An arginine sits in a loop of our target, a hydrogenase maturation protease from Gammaproteobacteria, offering a binder both a positive charge and a long flank to lean on. Nearby lie loop phenylalanines and a helical patch of leucines and alanines. The binder has 70 residues and meets this surface with two helices. Every structure here, and every gain, loss or tie, is computed rather than measured.

Target sequence: MVRSAHPTPMSHKSILILGVGSPFGADRLGWQAVAALERQSLAAQFPDLDIRFEQSDRPGSRLLTLLGQADAAIIIDAMRAGLPAGSVRRFAVDELDAESGLMSTHGFGVADALALGQALGGLPGEMVVVGIEMGEGELAVESQAALLELVQGELGRM

Starting binder: MSEEEIKKFEIEREEIIEDYEFFPKLLAKEAKKSDNKEERKEVKKLIKYIYKKFKKELKEFDEEEEELLK

Folding the sequences together gives this model.
């Protein structure tokens, strides 16, 4: 089948950049990360992608619904990996052991939601998780720059 | 704690309860489609794990709400 030479904008690959956070306590890094990324010109840098930015307060049915609506996803969440505060690290989904506890959430976390989604089906074919090491205060400028570089690299491979 | 924050807690708590009631049943239904006994065993382990995680999440949520209401 021969494709049209000029596909419409509505046929662009849908990318979800999702920040997971908590409205209670100090676990807002995922939300801060998405807010920082949204202020960048990512759409201009990747004109063939339909990039959405979302925030989620807990990984549950809402997170799985958002993921099921996208072709690919970048999920950003706080982590406790023993790195310096604000360190940014990429994880493939199969690197997230639901029992490991690396991603810091209350009770039911991102790793748990992804395990549920894998068993049920409907997850995007391309997913990465980005962890930001917990610390005190807001997301530092250095961490925002590292995050942006990492996300640009991921979007370039999508 | 404001009335708006209390409403937000109530909505989020209801979502946790809905997930607690819904997803284990959905997993059990999907497991029944498999003819592979080992796959069914692994999904049953996941169901038990998911129940435990949702129950913990609800408990932690209720404890956080109580702390904020002081």
């Amino acid at each position: 089948m021969v494709r049209s030479a000029h596909p419409t904008p509505m046929s662009h690959k849908s990318i979800l950049i999702l920040g997971v956070g908590s409205p209670f306590g100090a676990d807002r890094l995922g939300w801060q990360a998405v807010a920082a990324l949204e202020r960048q010109s990512l759409a201009a840098q990747f004109p063939d992608l339909d990039i959405r930015f979302e925030q989620s307060d807990r990984p549950g049915s809402r997170l799985l619904t958002l993921l099921g609506q996208a072709d690919a996803a970048i999920i950003i969440d706080a982590m406790r990996a023993g790195l310096p505060a604000g360190s940014v690290r990429r994880f493939a989904v199969d690197e997230l052991d639901a029992e490991s506890g690396l991603m810091s959430t209350h009770g039911f976390g991102v790793a748990d939601a992804l395990a549920l989604g894998q068993a049920l089906g409907g997850l995007p074919g391309e997913m990465v998780v980005v962890g930001i090491e917990m610390g005190e205060g807001e997301l530092a400028v250095e961490s925002q720059a590292a995050l942006l570089e990492l996300v640009q690299g991921e979007l370039g491979r999508m | 704690m404001s009335e708006e924050e209390i409403k937000k807690f109530e909505i989020e708590r209801e979502e946790i309860i809905e997930d607690y009631e819904f997803f284990p049943k959905l997993l059990a239904k999907e497991a029944k489609k498999s003819d592979n006994k080992e796959e069914r065993k692994e999904v049953k382990k996941l169901i038990k794990y998911i129940y435990k995680k949702f129950k913990k999440e609800l408990k932690e949520f209720d404890e956080e709400e109580e702390e904020l209401l002081k």

Swaps are always in the binder, and each design is compared with the baseline, the best design so far.

True or false: F54W changes predicted binding very little.

Result: False; predicted binding deteriorates. On the binder's second helix, F54 rests against target F108, while tryptophan finds no steady contact. Its larger ring may not fit there.

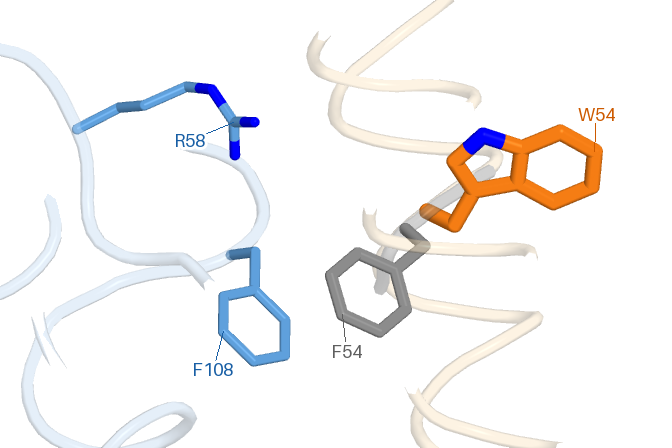
F54W near target R58 and F108, with the old side chain gray, the new one orange and target residues blue. These views use one predicted model apiece and draw its polar contacts as dashes; the text follows the consensus of the predictions, so the two can differ.

Give a verdict on F9H with Y49H: is modelled binding tighter, looser or the same?

Result: About the same, so the baseline stays. On the first helix, H9 lies against target F24 as phenylalanine did. On the second, H49 keeps the hydrogen bond to target D112 but loses tyrosine's other contacts, including those with target A98, which appear dispensable.

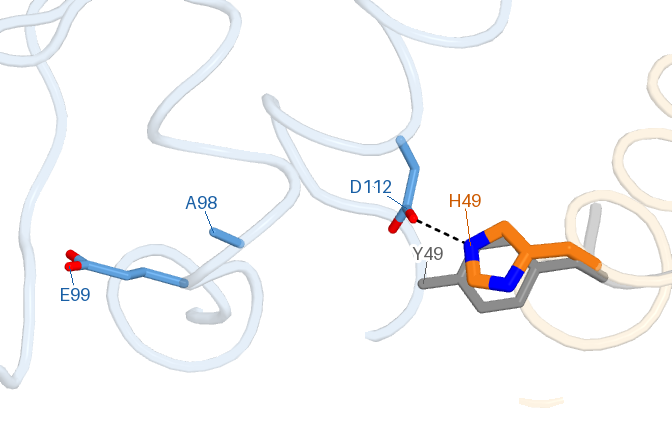
Y49H with target A98, E99 and D112.

True or false: a design with F9L and K53H is predicted to bind less tightly.

Result: True, by a wide margin, and no reliable bound structure emerges. In the baseline, K53 forms a salt bridge with target D112, hydrogen-bonds to the G107 backbone and leans on F108. Shorter, mostly neutral histidine may fail at that job, though losing the F9 ring against target F24 could also matter.

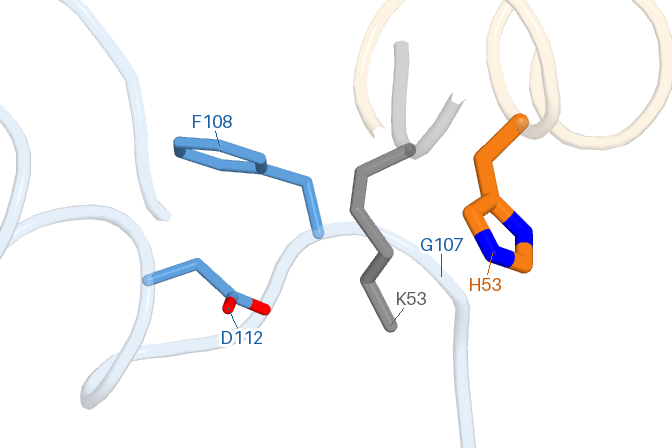
K53H with target G107, F108 and D112.

Imagine changing only E12Y. How would predicted affinity compare?

Result: Higher, making this the new baseline. E12, on the first helix, sat uncomfortably near another negative charge, target D57. Tyrosine spreads across target P23, F24, D57 and R58 and hydrogen-bonds to the D57 backbone. Relief from repulsion and broader packing probably both help.

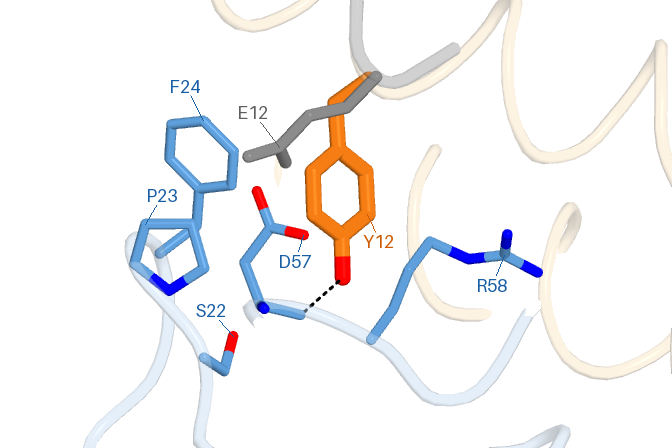
E12Y with target S22, P23, F24, D57 and R58.

True or false: L46I with F54L leaves predicted binding nearly unchanged.

Result: False; it deteriorates sharply, and the model cannot place the binder with confidence. L46, on the second helix, only grazed target A115 and A119, while F54 met target F108. Branching close to the backbone at 46 or losing the ring at 54 could be responsible.

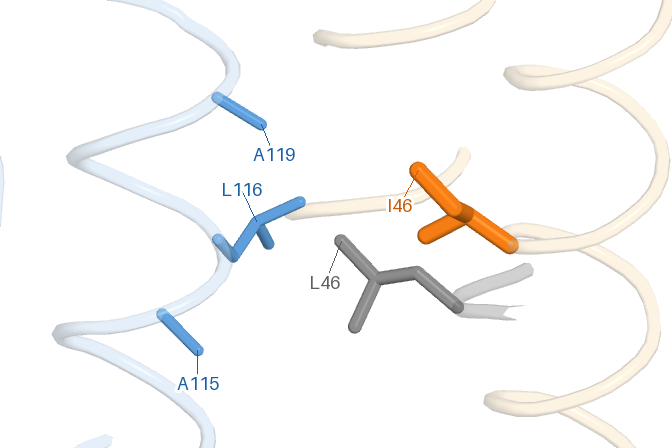
L46I with target A115, L116 and A119.

What is the verdict on F23L with L27M: tighter, looser or the same in the model?

Result: Looser. Both positions on the first helix face the target's leucine patch. M27 keeps its predecessor's contacts with target L116 and L120, but L23 holds only S61 and L116, letting go of L64 and L120. That lost reach is the likelier cause.

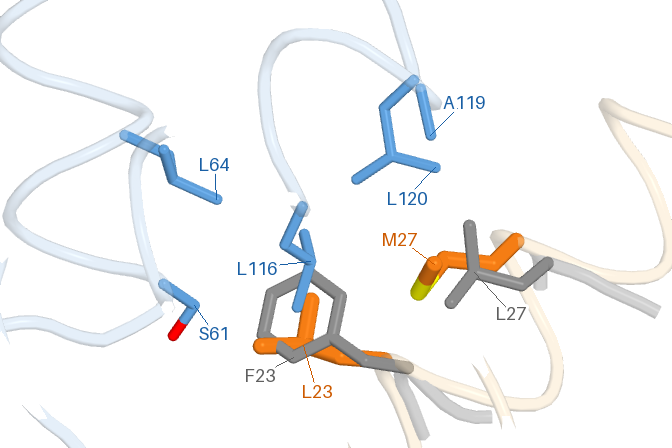
F23L and L27M with target S61, L64, L116, A119 and L120.

True or false: F54L with F61M weakens predicted binding.

Result: True. L54 still touches target F108, but M61, further along the second helix, hardly reaches target F24, where phenylalanine packed. Binder F23 also slips off target L120. Aromatic rings may suit these loop phenylalanines better, though the swaps cannot be judged separately.

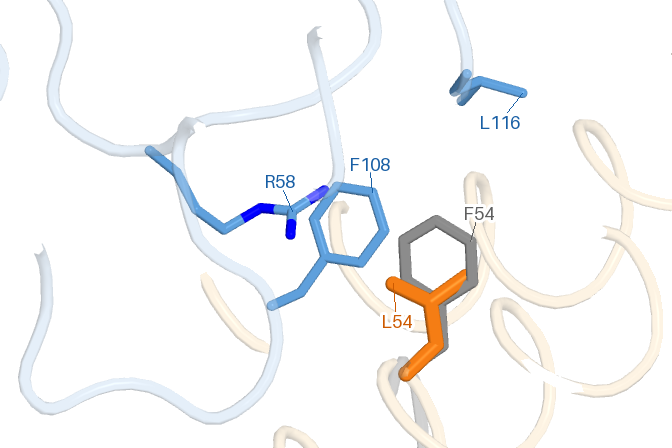
F54L with target R58, F108 and L116.

Suppose the only change is D19E. Where does predicted affinity go?

Result: Lower. On the first helix, D19 forms a salt bridge with target R58 and a hydrogen bond with S61. Glutamate keeps both and adds contacts with target G60 and the S61 backbone, so the contacts don't explain the loss. Perhaps the longer chain costs more to hold still.

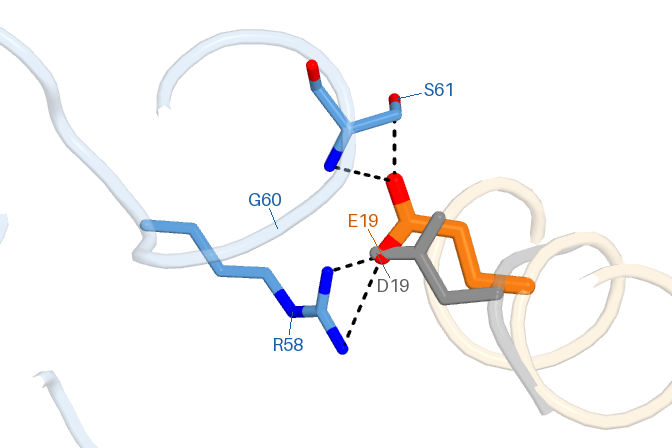
D19E with target R58, G60 and S61.

True or false: F9Y with E64N makes little difference to predicted binding.

Result: True, and the baseline stands. Y9 lies on target F24 as before, and position 64 on the second helix only brushes that residue either way. Binder Y49 loses touch with target A98 and E99 at no apparent net cost.

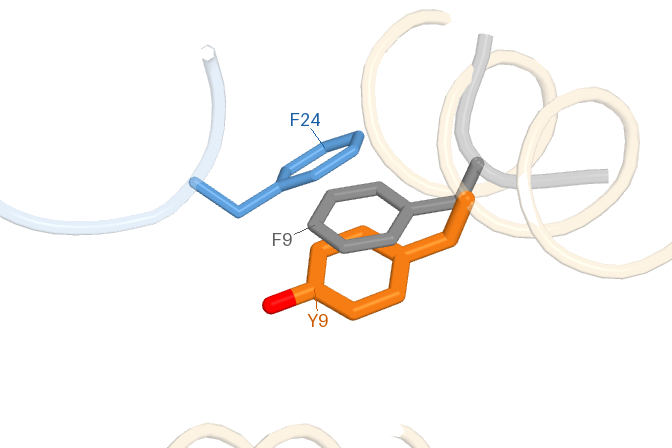
F9Y with target F24.

Your verdict on F54Y: tighter, looser or the same predicted binding?

Result: Looser. Tyrosine still meets target F108, so that contact alone offers no explanation. The added hydroxyl may be awkward to bury. Given the tryptophan result too, this spot seems to have little room beyond phenylalanine.

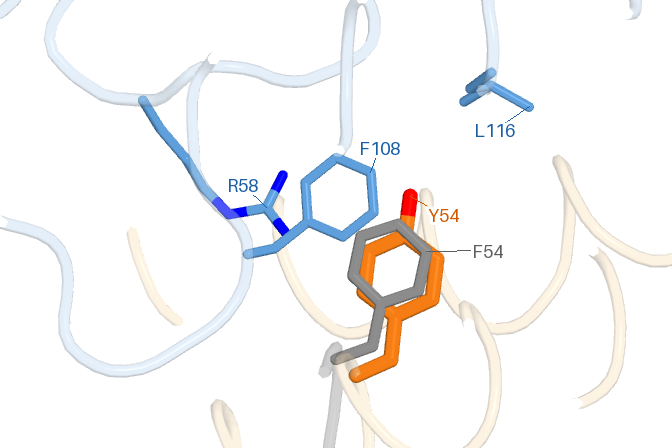
F54Y with target R58, F108 and L116.

True or false: F23T with E57I is expected to bind less tightly than the baseline.

Result: True, far less, with no trustworthy binding arrangement. Small, polar threonine replaces the ring that spanned the target's leucine patch. On the second helix, isoleucine removes the charge that E57 paired with target R58 while lying along G107 and F108. Either loss could be serious.

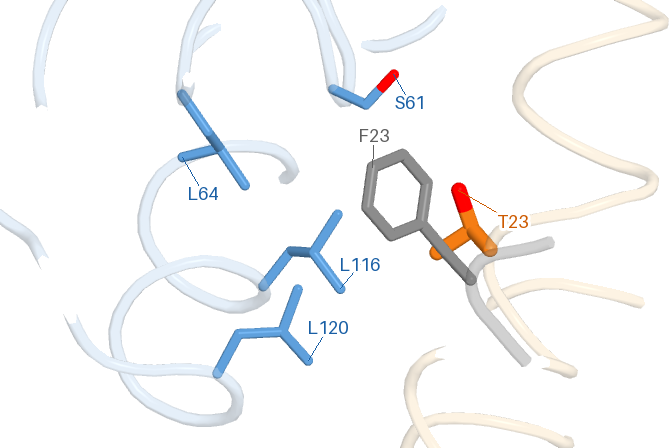
F23T with target S61, L64, L116 and L120.

Picture the baseline with M1S and F9R. How would its computed affinity compare?

Result: Higher, and both swaps carry forward. Position 1, at the binder's tip, has no steady target contact before or after, and R9 lies against target F24 as phenylalanine did. The contacts leave the gain unexplained, although extra positive charge might suit the neighbourhood of target D57.

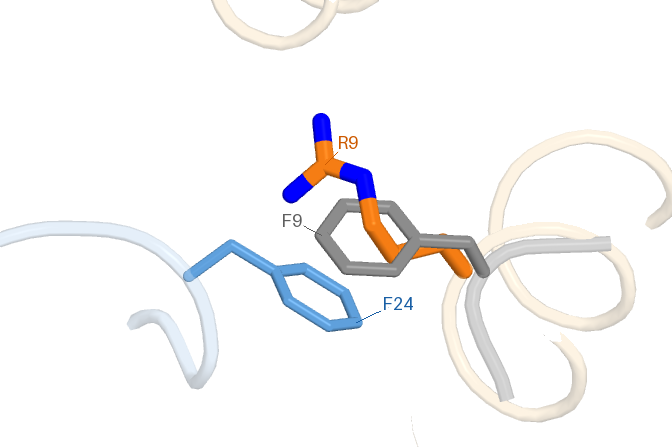
F9R with target F24.

True or false: Y20M with L46F hardly alters predicted binding.

Result: False; it improves, and the pair joins the baseline. L46 touched only target A115, whereas F46 covers A115, L116 and A119. Small alanines plausibly leave room for a ring. Position 20 on the first helix makes no steady target contact either way, but its contribution cannot be excluded.

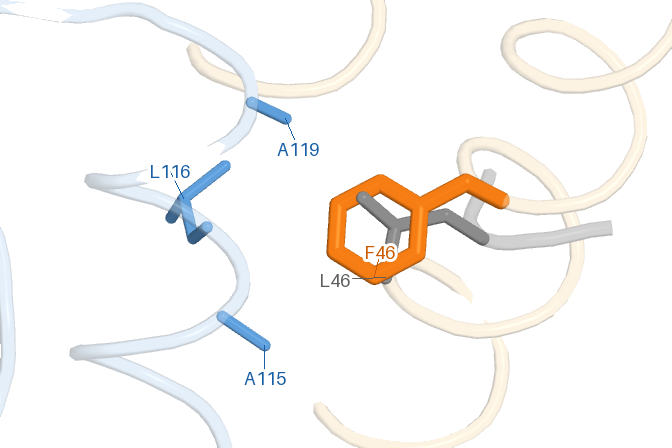
L46F with target A115, L116 and A119.

Tighter, looser or the same: what is predicted for L27F with K56Q?

Result: Looser. F27 adds target A119 to leucine's contacts with L116 and L120, and Q56 on the second helix still touches target G107. However, binder I50 loses target F108. The new ring may crowd the interface, or the lost lysine charge may matter.

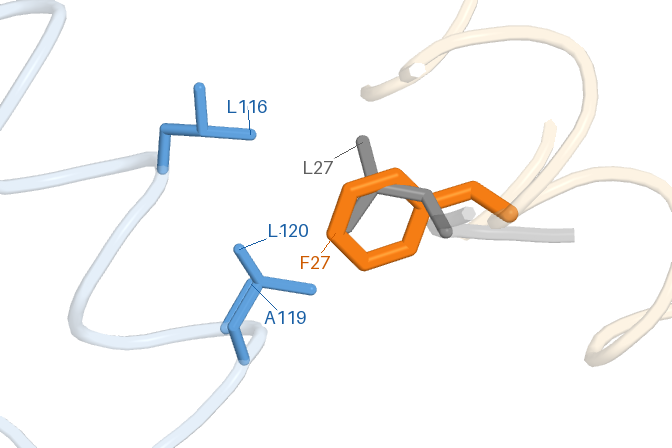
L27F with target L116, A119 and L120.

True or false: F46Q with Y49F loosens modelled binding.

Result: True, and greatly. Polar Q46 gives up the hydrophobic patch, just skimming target A119. F49 lacks the hydroxyl that bonded to target D112 and scarcely reaches it. Neighbouring anchors disappear together, so their shares of the loss are unknown.

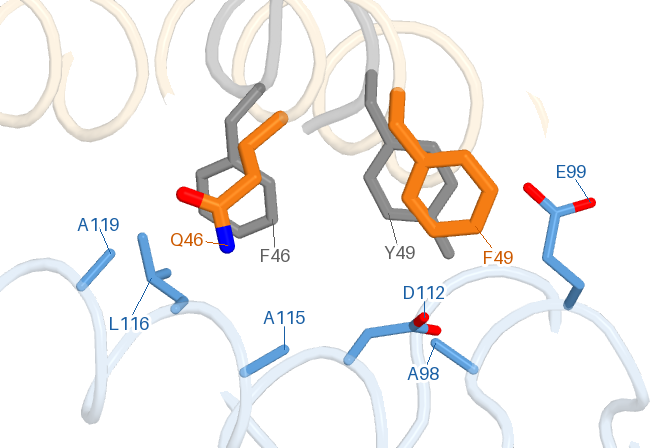
F46Q and Y49F with target A98, E99, D112, A115, L116 and A119.

Consider a version with E15H and K53M. What happens to predicted affinity?

Result: It falls. On the first helix, H15 trades a like-charge approach to target D57 for a hydrogen bond, which looks helpful. But M53, though still against target G107 and F108, loses lysine's salt bridge to D112 and its backbone hydrogen bond. Binder E57 also leaves G107 and F108. These losses probably outweigh any benefit.

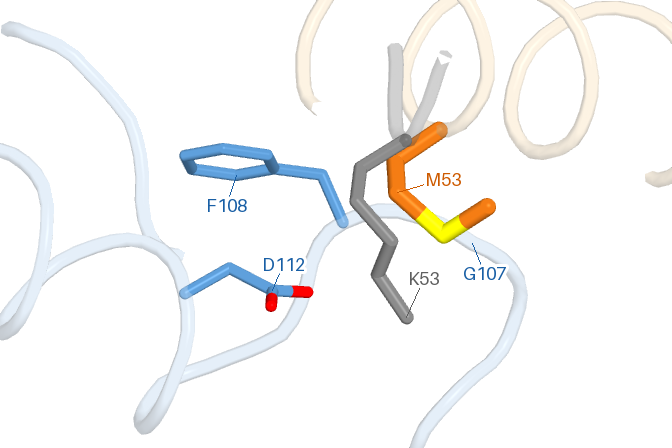
K53M with target G107, F108 and D112.

True or false: Y49K with F54I has little effect on predicted binding.

Result: False; it deteriorates. K49 exchanges the hydrogen bond to target D112 for a salt bridge with E99, while I54 still touches target F108. Binder K53 loses target G107 and F108, and binder F23 loses target L120, suggesting that the disturbance spreads.

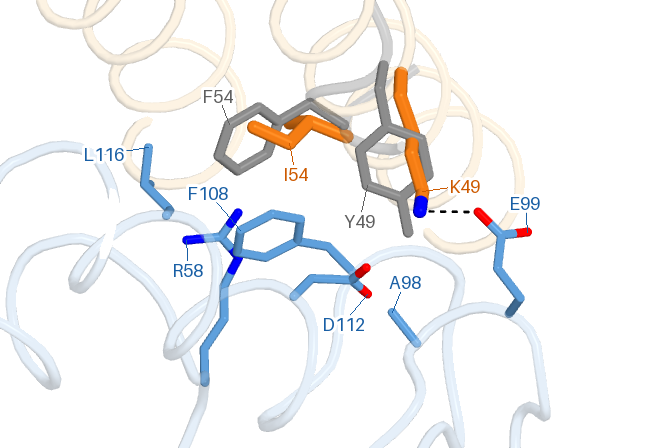
Y49K and F54I with target R58, A98, E99, F108, D112 and L116.

How do you call E60R: tighter, looser or the same predicted binding?

Result: About the same, so E60 stays. On the second helix, it touches target H106 and hydrogen-bonds to the G107 backbone, whereas arginine turns to target T105 and its backbone. Binder E57 takes over the H106 and G107 contacts but drops its salt bridge to target R58. The exchanges seem to balance.

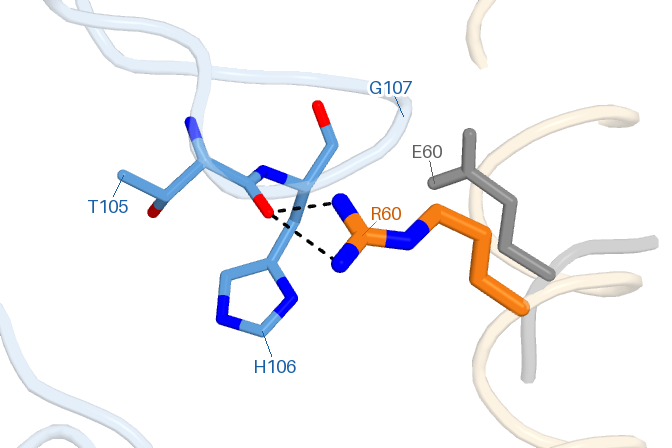
E60R with target T105, H106 and G107.

The best design overall carries M1S, F9R, E12Y, Y20M and L46F. It has a confidently modelled interface and is predicted to bind far better than the starting binder.

Final binder: SSEEEIKKREIYREEIIEDMEFFPKLLAKEAKKSDNKEERKEVKKFIKYIYKKFKKELKEFDEEEEELLK

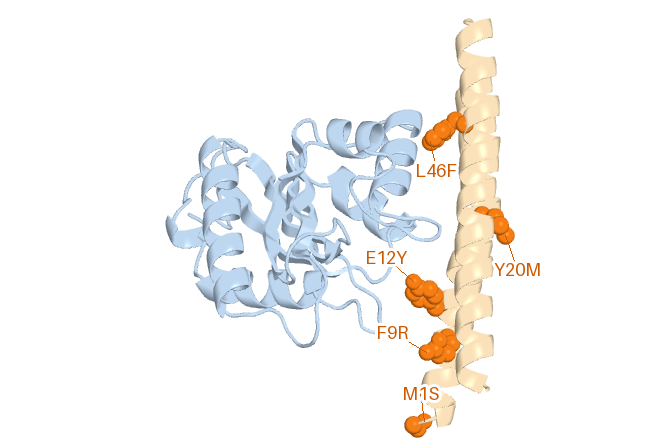
The final complex, with the target pale blue, the binder pale orange and side chains that differ from the start as orange spheres.

So what does this target want? The predictions favor broad hydrophobic cover on its helical patch, supplied by binder F23 and F46 with L26 and L27 alongside. Among its loops, they favor tyrosine at binder position 12, across target P23, F24, D57 and R58, and phenylalanine at 54, against target F108. Binder F61 covers target F24, while position 9 accepts several side chains there, including arginine.

Around that packing, the favored designs match the target's charges: binder D19 and E57 face target R58, while binder K53 and a hydrogen-bonding side chain at 49 face target D112. Much of this evidence comes from paired swaps, so individual roles remain inferences.

The predictions argue against an acid at 12, a longer acid at 19, and tyrosine or tryptophan at 54. More tentatively, they discourage shrinking 23, making 46 polar or removing the charge at 53. Extra contacts alone do not guarantee better predicted binding.